Designing a minibinder for a winged helix-turn-helix regulator

A lone phenylalanine stands out among the prolines, valines and arginines of the binding site on this target, a winged helix-turn-helix transcriptional regulator from Streptomycetaceae. The binder is a miniprotein of 94 residues.

Target sequence: MNEKCADETCPVARAVEILDGKWTMLVIRDLLGGTRRFSELRASLAGISPKTLTDRLRSLEEHGLLRRVIHAEVPPRVEYTLTDTGLGLEPAIRALGAWGATMTPAPAGTPAAGVR

Starting binder sequence: MRREEAERIVERFRDIRRDIWRFILRNRSRYSEKQFSDYAQDPVMLNAILEVDVDDEEAFELARREAYEVLAELMDEAGLDDEELRRELEELRN

Co-folded model of the target and the binder:
Amino acid sequence: MNEKCADETCPVARAVEILDGKWTMLVIRDLLGGTRRFSELRASLAGISPKTLTDRLRSLEEHGLLRRVIHAEVPPRVEYTLTDTGLGLEPAIRALGAWGATMTPAPAGTPAAGVR
Amino acid sequence: MRREEAERIVERFRDIRRDIWRFILRNRSRYSEKQFSDYAQDPVMLNAILEVDVDDEEAFELARREAYEVLAELMDEAGLDDEELRRELEELRN
Repeated sequence: MNEKCADETCPVARAVEILDGKWTMLVIRDLLGGTRRFSELRASLAGISPKTLTDRLRSLEEHGLLRRVIHAEVPPRVEYTLTDTGLGLEPAIRALGAWGATMTPAPAGTPAAGVR
Repeated sequence: MRREEAERIVERFRDIRRDIWRFILRNRSRYSEKQFSDYAQDPVMLNAILEVDVDDEEAFELARREAYEVLAELMDEAGLDDEELRRELEELRN
């Protein structure tokens, strides 16, 4: 078991703080597929509340991992796109997916979706 | 509360959202890029909040409270000083 990094220079601790929470990495995963509207992200992340999704998007934006594209229509249309820094997470997300595909939850679970 | 009444409340929130956003657009030059970007996100989040199942009374009352709070805060932050619009919003508070 890994001991928590207490040093602010620890890269893993830094990543954990940015990617904290169930939904954050899943938002990034969805955005790896391209620009998404808020409603498209909500539909893909079944069960996420609008406030939770908004908070996650704002946090990722504050860390420079995504940007908003605003179409100033009435009502507005807002789209989200990963920055180059956010796209840099793609290998990590794919590695987590590959590892997750090998992990089967105890008897109550089903195998994860196939590695692609 | 009757379904028709709940649906009217949702539609009134949508009308207020539209009016607030139009004010923000007319006053675009007043805001920084960050302010404008943040203000545009609220109407989008509100649309999702208002897609609530009005037959689920607990979910509806939560959505109603959240919609009021989002819009009231947005009016304040954007500097929208419209007494009639504020009164219309207050009529929707639970």

That phenylalanine, F38, belongs to the helical part of the target site, along with R42, P50, K51, T54, L57 and R58. The target's strands supply R68, I70, V78 and Y80, and a loop runs through A72 to P76. Helix 1 of the binder meets the loop, while helix 2 lies across the strands and helices.

All structures and outcomes here are computed by a prediction model, not measured in an assay. Each variant is made from, and compared with, the current lead, which at first is the starting design.

1. What does E51Y do in binder helix 2? Prediction: affinity falls sharply. Binder E51 forms a salt bridge with target R42, whereas the neutral tyrosine finds no lasting partner. Binder A48 also loses touch with R42. New contacts from binder D38 to target R58 and binder Q41 to target Y80 do not compensate, which suggests that the charge pair matters.

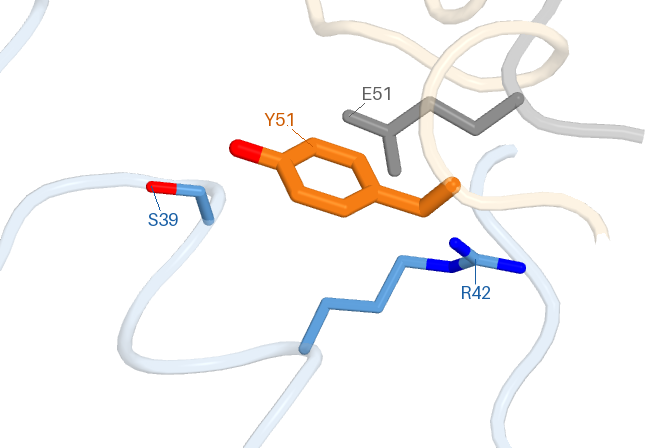
E51Y near target S39 and R42, with the old side chain in gray, the new one in orange and target residues in blue. In every panel, a dashed line is a polar contact in that particular model; the text goes by what most predictions agree on, which may be fewer bonds.

2. How does A40L, also in helix 2, fare? Prediction: binding weakens greatly. The binder's alanine rests against target I70, and with leucine the model cannot place the binder reliably. The helix may sit too close to the target strand to admit a larger side chain.

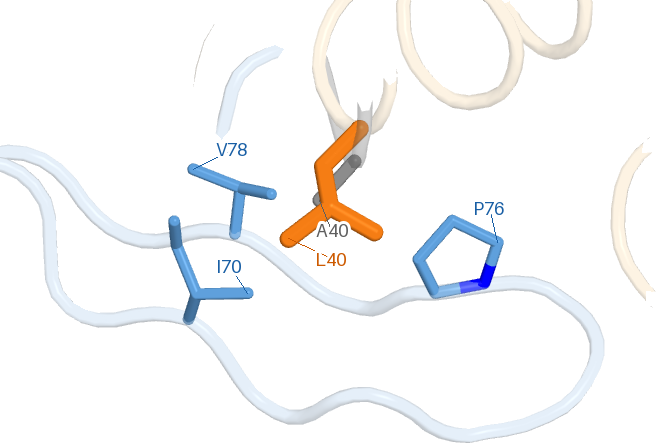
A40L with target I70, P76 and V78.

3. What happens when R17Q in helix 1 is paired with D38Y in helix 2? Prediction: affinity drops steeply. Binder D38 gives up its salt bridge to target R68, and the tyrosine only grazes target R58 and R68. Binder Q17 lies more firmly against target P75, and binder R18 and P43 gain loop contacts, but binder W21 loses its hold on target A72, E73 and V74. Either loss could be costly, and the two mutations cannot be judged separately.

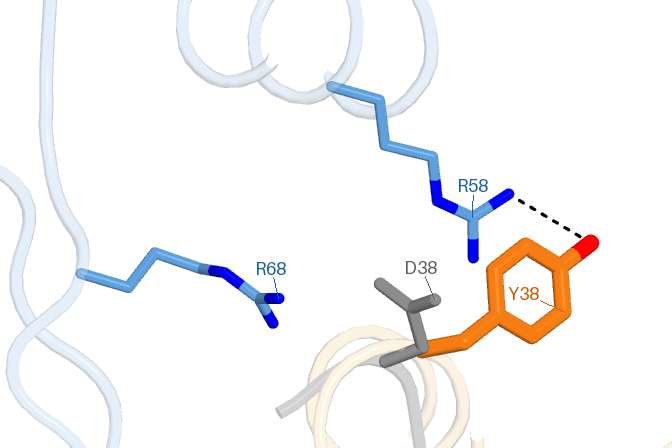
D38Y with target R58 and R68.

4. What is the effect of W21Y in helix 1? Prediction: binding weakens. The binder's tryptophan covers target A72, V74 and P76 and donates a hydrogen bond to the backbone of target E73. Tyrosine keeps only V74 and P76. Although binder A40 gains contact with P76, the smaller ring seems unable to span the loop as the indole does.

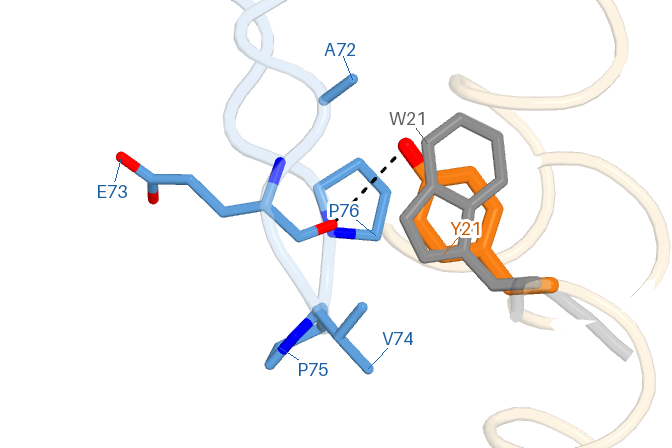
W21Y beside target residues A72 through P76.

5. What comes of A48L in helix 2? Prediction: a large loss of affinity. Binder A48 nestles against target R42 and P50. The leucine variant yields no trustworthy arrangement of the complex, so crowding at this spot is plausible but remains an inference.

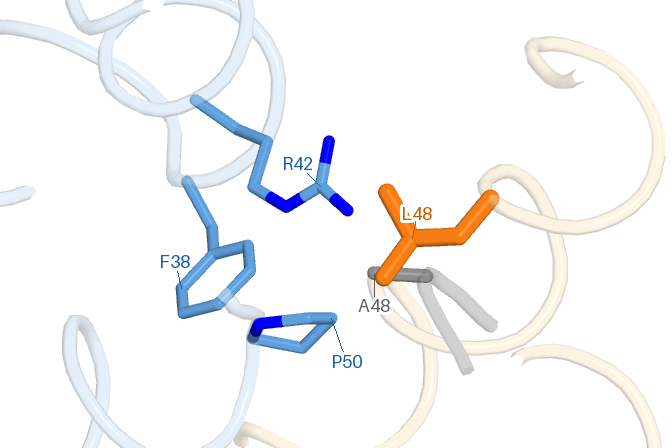
A48L with target F38, R42 and P50.

6. And A48I, at the same position? Prediction: binding is much weaker than in the current lead. Isoleucine branches closer to the backbone than leucine, yet it too leaves the binder's placement uncertain. Together, the two variants suggest that the space beside target R42 and P50 holds little more than a methyl group.

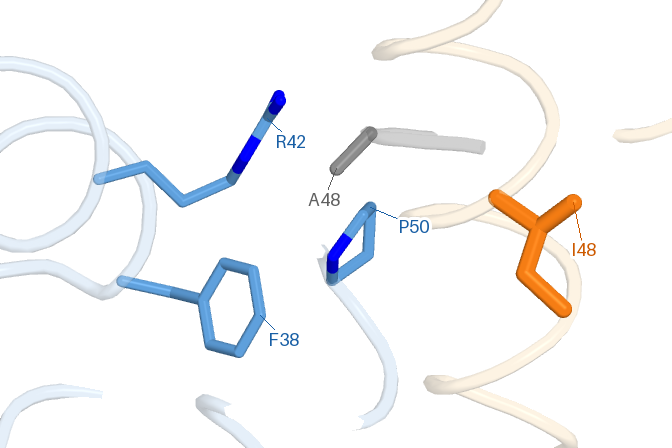
A48I laid onto the earlier design's pose, with target F38, R42 and P50.

7. How does the binder respond to V44M in helix 2? Prediction: affinity falls a long way. Binder V44 touches target F38, P76 and V78, bridging helix, loop and strand. Methionine retains F38 and V78 but loses P76. Both side chains are hydrophobic, so the difference probably lies in shape, with compact valine fitting better than a long, flexible chain.

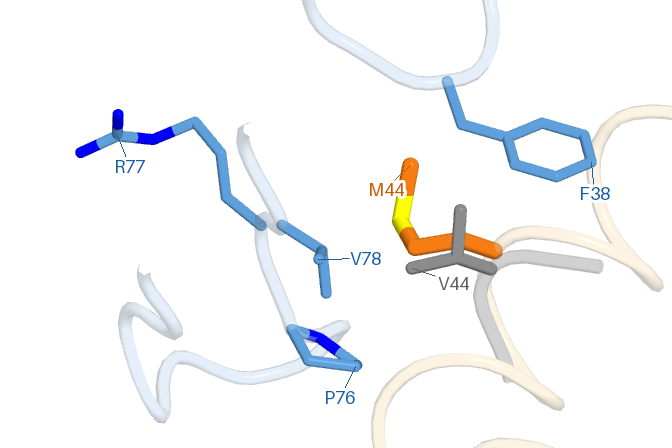
V44M with target F38, P76, R77 and V78.

8. What do D42S and M45F do together in helix 2? Prediction: they weaken binding. Binder D42 has a faint contact with target R58 that serine does not maintain. Binder M45 lies across target P50, K51 and T54, while phenylalanine misses T54, and binder I49 comes away from target P50. The rigid ring may fit less well, or the lost negative charge may matter.

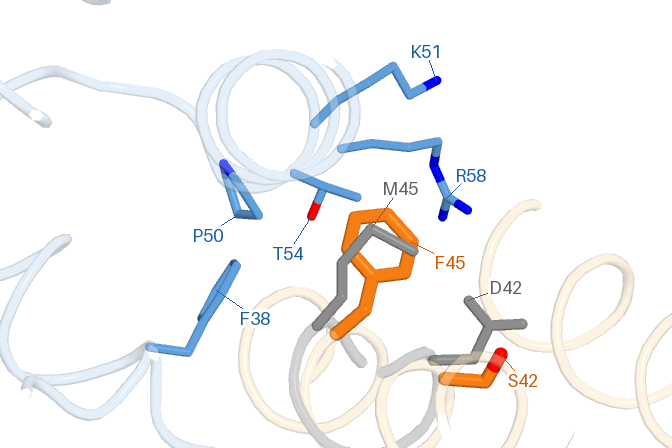
M45F and D42S with target F38, P50, K51, T54 and R58.

9. Where does Q41R in helix 2 take the design? Prediction: to far lower affinity. Binder Q41 makes a hydrogen bond to target Y80, and with arginine no dependable binding geometry emerges. Target R58 and R68 are nearby, so repulsion between positive charges is a likely cause, perhaps compounded by the extra length.

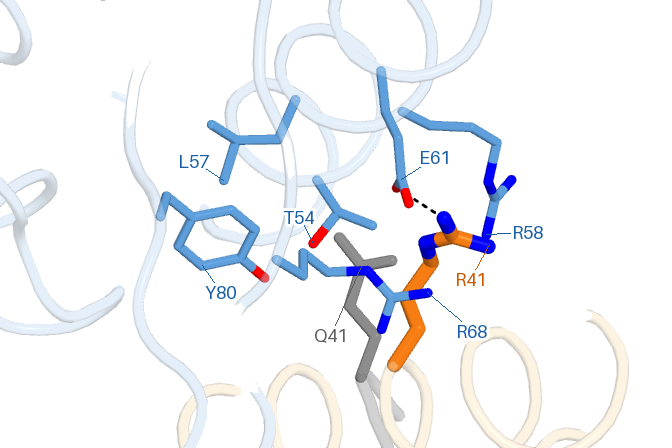
Q41R with target T54, L57, R58, E61, R68 and Y80.

10. What about A40G combined with V44I, both in helix 2? Prediction: affinity falls. Binder I44 keeps the valine's contacts with target F38, P76 and V78. Binder G40, lacking alanine's methyl group, only brushes target I70, P76 and V78, and binder W21 loses target A72. Glycine may leave a gap and loosen the helix, but the bulkier isoleucine could share responsibility.

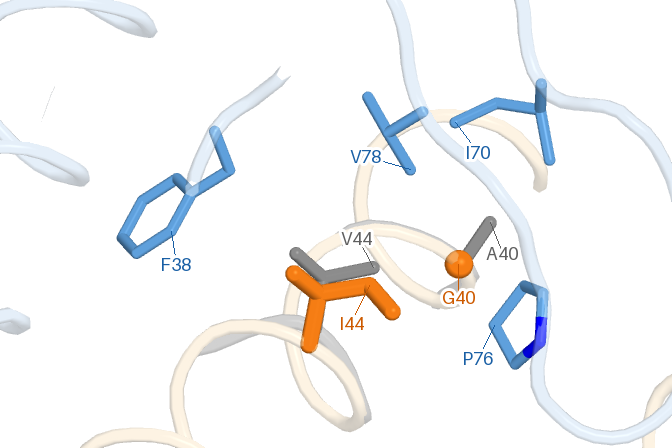
V44I and A40G with target F38, I70, P76 and V78.

11. What follows from R22I in helix 1? Prediction: binding is essentially unchanged, and the current lead stays. Arginine and isoleucine both lean against target V74. This contact appears to need only some hydrocarbon surface, which either side chain can offer.

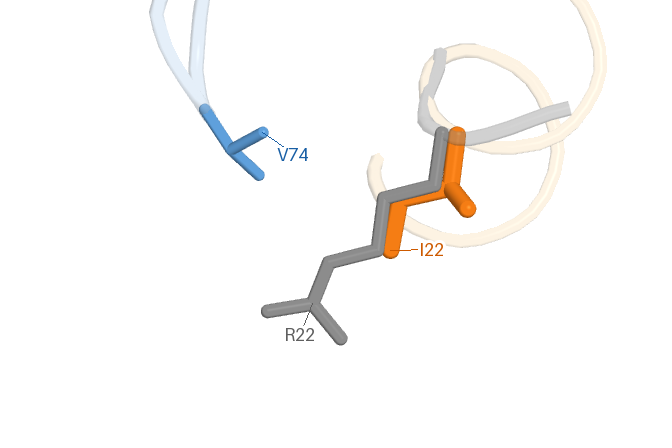
R22I with target V74.

12. How does W21L in helix 1 compare with the current lead? Prediction: it weakens binding severely. Leucine has neither the broad ring that covers target A72, V74 and P76 nor a donor for the backbone of target E73, and the model settles on no convincing complex. With tryptophan ahead of tyrosine and leucine last, the loop seems to favor a large aromatic surface.

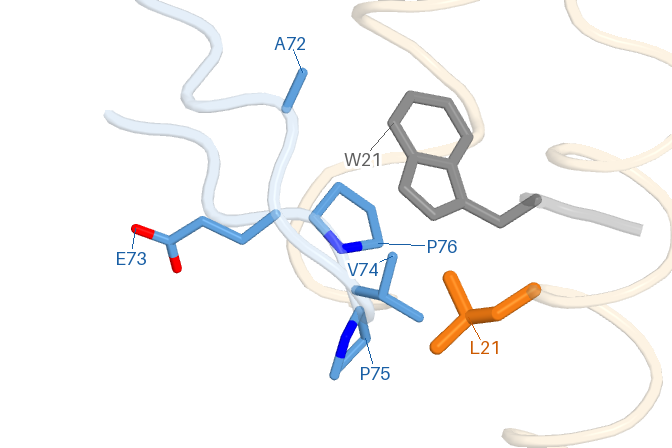
W21L laid onto the earlier design's pose, with target residues A72 through P76.

13. What does L25E in helix 1 bring? Prediction: a steep fall in affinity. Binder L25 sits against target A72, whereas glutamate only skims target V74. Binder W21 also loses A72, and binder V44 loses target P76. A charge is probably unwelcome on this nonpolar patch, especially with the acidic target E73 close by.

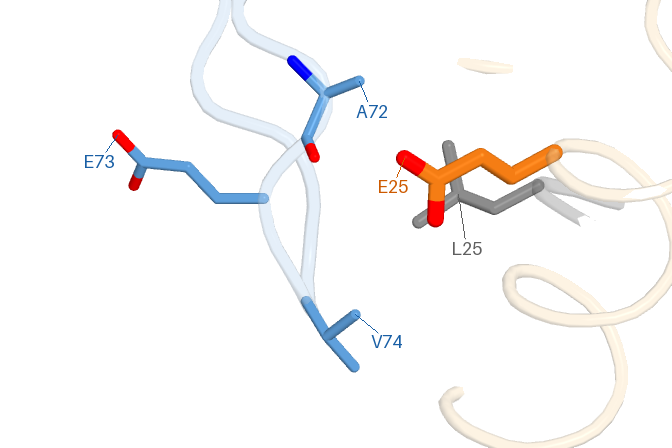
L25E with target A72, E73 and V74.

14. What happens with A40F in helix 2? Prediction: binding becomes far weaker. With a ring replacing the methyl group that meets target I70, the binder has no reliable modelled position. This agrees with A40L and supports the idea that space here is tight.

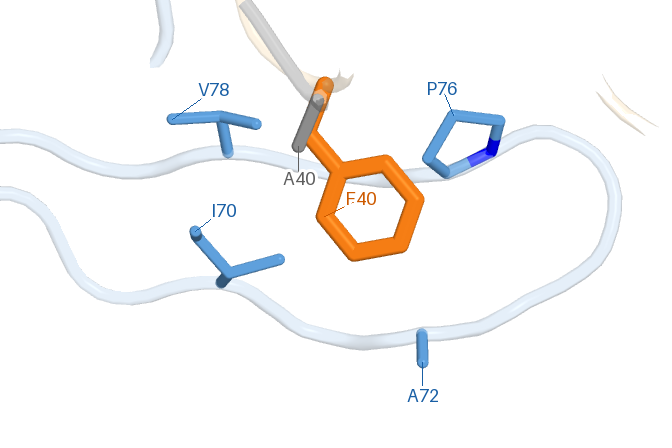
A40F with target I70, A72, P76 and V78.

15. How does S37A in helix 2 fare? Prediction: binding strengthens, and this variant becomes the current lead. Binder S37 makes side-chain and backbone hydrogen bonds to target R68, while alanine rests on target I70 instead. Binder D38 gains contact with target R58, binder Q41 trades its hydrogen bond to target Y80 for close packing, and binder V44 loses target V78. Alanine's nonpolar contact and its preference for helices may outweigh the lost bonds.

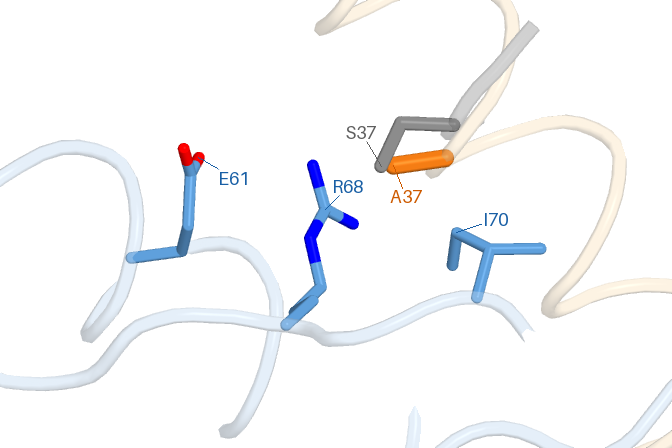
S37A with target E61, R68 and I70.

16. With S37A in place, what does Q41E do in helix 2? Prediction: affinity rises, and the mutation is carried forward. Binder Q41 touches target R68 and Y80, with a hydrogen bond to R68. Glutamate forms salt bridges with target R58 and R68, accepts a hydrogen bond from Y80, and lies against target T54, R58 and Y80. Elsewhere, binder M45 reaches target F38, while binder K34 loses a salt bridge to target E62. Glutamine and glutamate are similar in size, so charge is the likely explanation, consistent with the opposite result for Q41R.

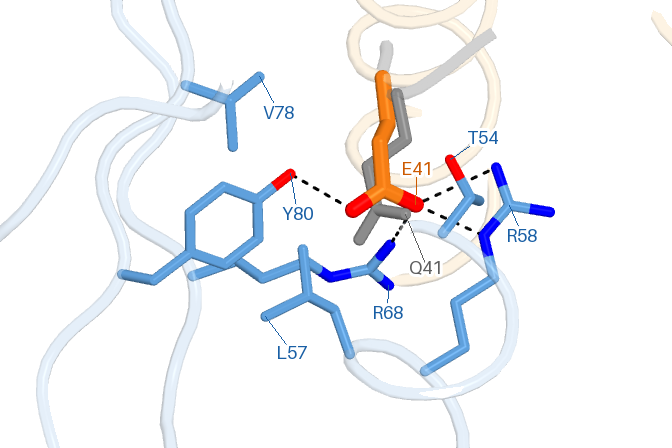
Q41E with target T54, L57, R58, R68, V78 and Y80.

17. What comes of adding I20V in helix 1 and P43I in helix 2? Prediction: the pair strengthens binding, and both mutations join the current lead. Binder position 20 makes no persistent target contact before or after, and binder position 43 touches target P76 either way, so the contacts do not explain the gain. Replacing proline might steady the helix, but neither mutation is tested alone.

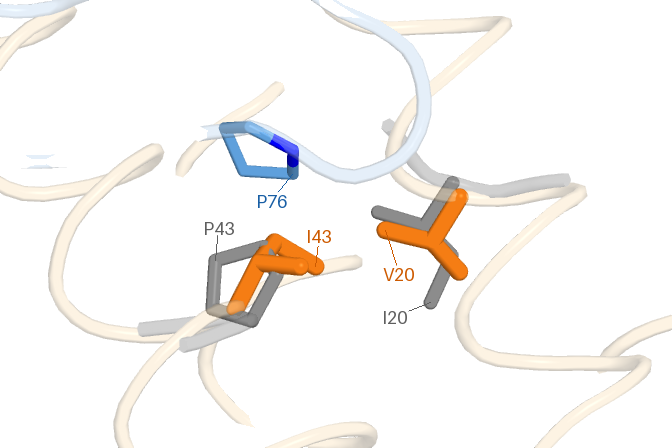
P43I and I20V with target P76.

The best design overall carries I20V, S37A, Q41E and P43I. Its interface is modelled with confidence, and it is predicted to bind far more strongly than the starting design.

Final binder sequence: MRREEAERIVERFRDIRRDVWRFILRNRSRYSEKQFADYAEDIVMLNAILEVDVDDEEAFELARREAYEVLAELMDEAGLDDEELRRELEELRN

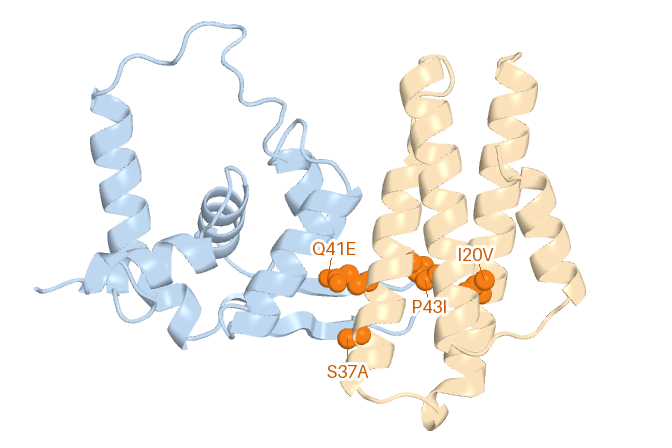
The whole final complex, with the target in pale blue, the binder in pale orange and the side chains that differ from the start as orange spheres.

The predictions favor a binder that meets this target's arginines with acidic side chains. Glutamate at binder position 41 is the clearest case, engaging target R58, R68 and Y80 at once. In the final model, binder D38 also pairs with both arginines, and binder D42 with R58. Glutamate is preferred to tyrosine at binder position 51, although its initial salt bridge to target R42 is not among the final contacts.

Along the target loop, the predictions favor tryptophan at binder position 21, supported by a nonpolar leucine at 25, while position 22 accepts arginine or isoleucine. In binder helix 2, they favor alanine at 37 and 40 against target I70, alanine at 48 against target R42 and P50, and a compact valine at 44 against target F38 and P76. Binder M45, I43 and V20 belong to the favored design too, though the evidence for each comes only from paired mutations.

The changes to avoid, on these predictions, are bulk at binder positions 40 and 48, a long side chain at 44, a smaller one at 21, a negative charge at 25 and a positive charge at 41.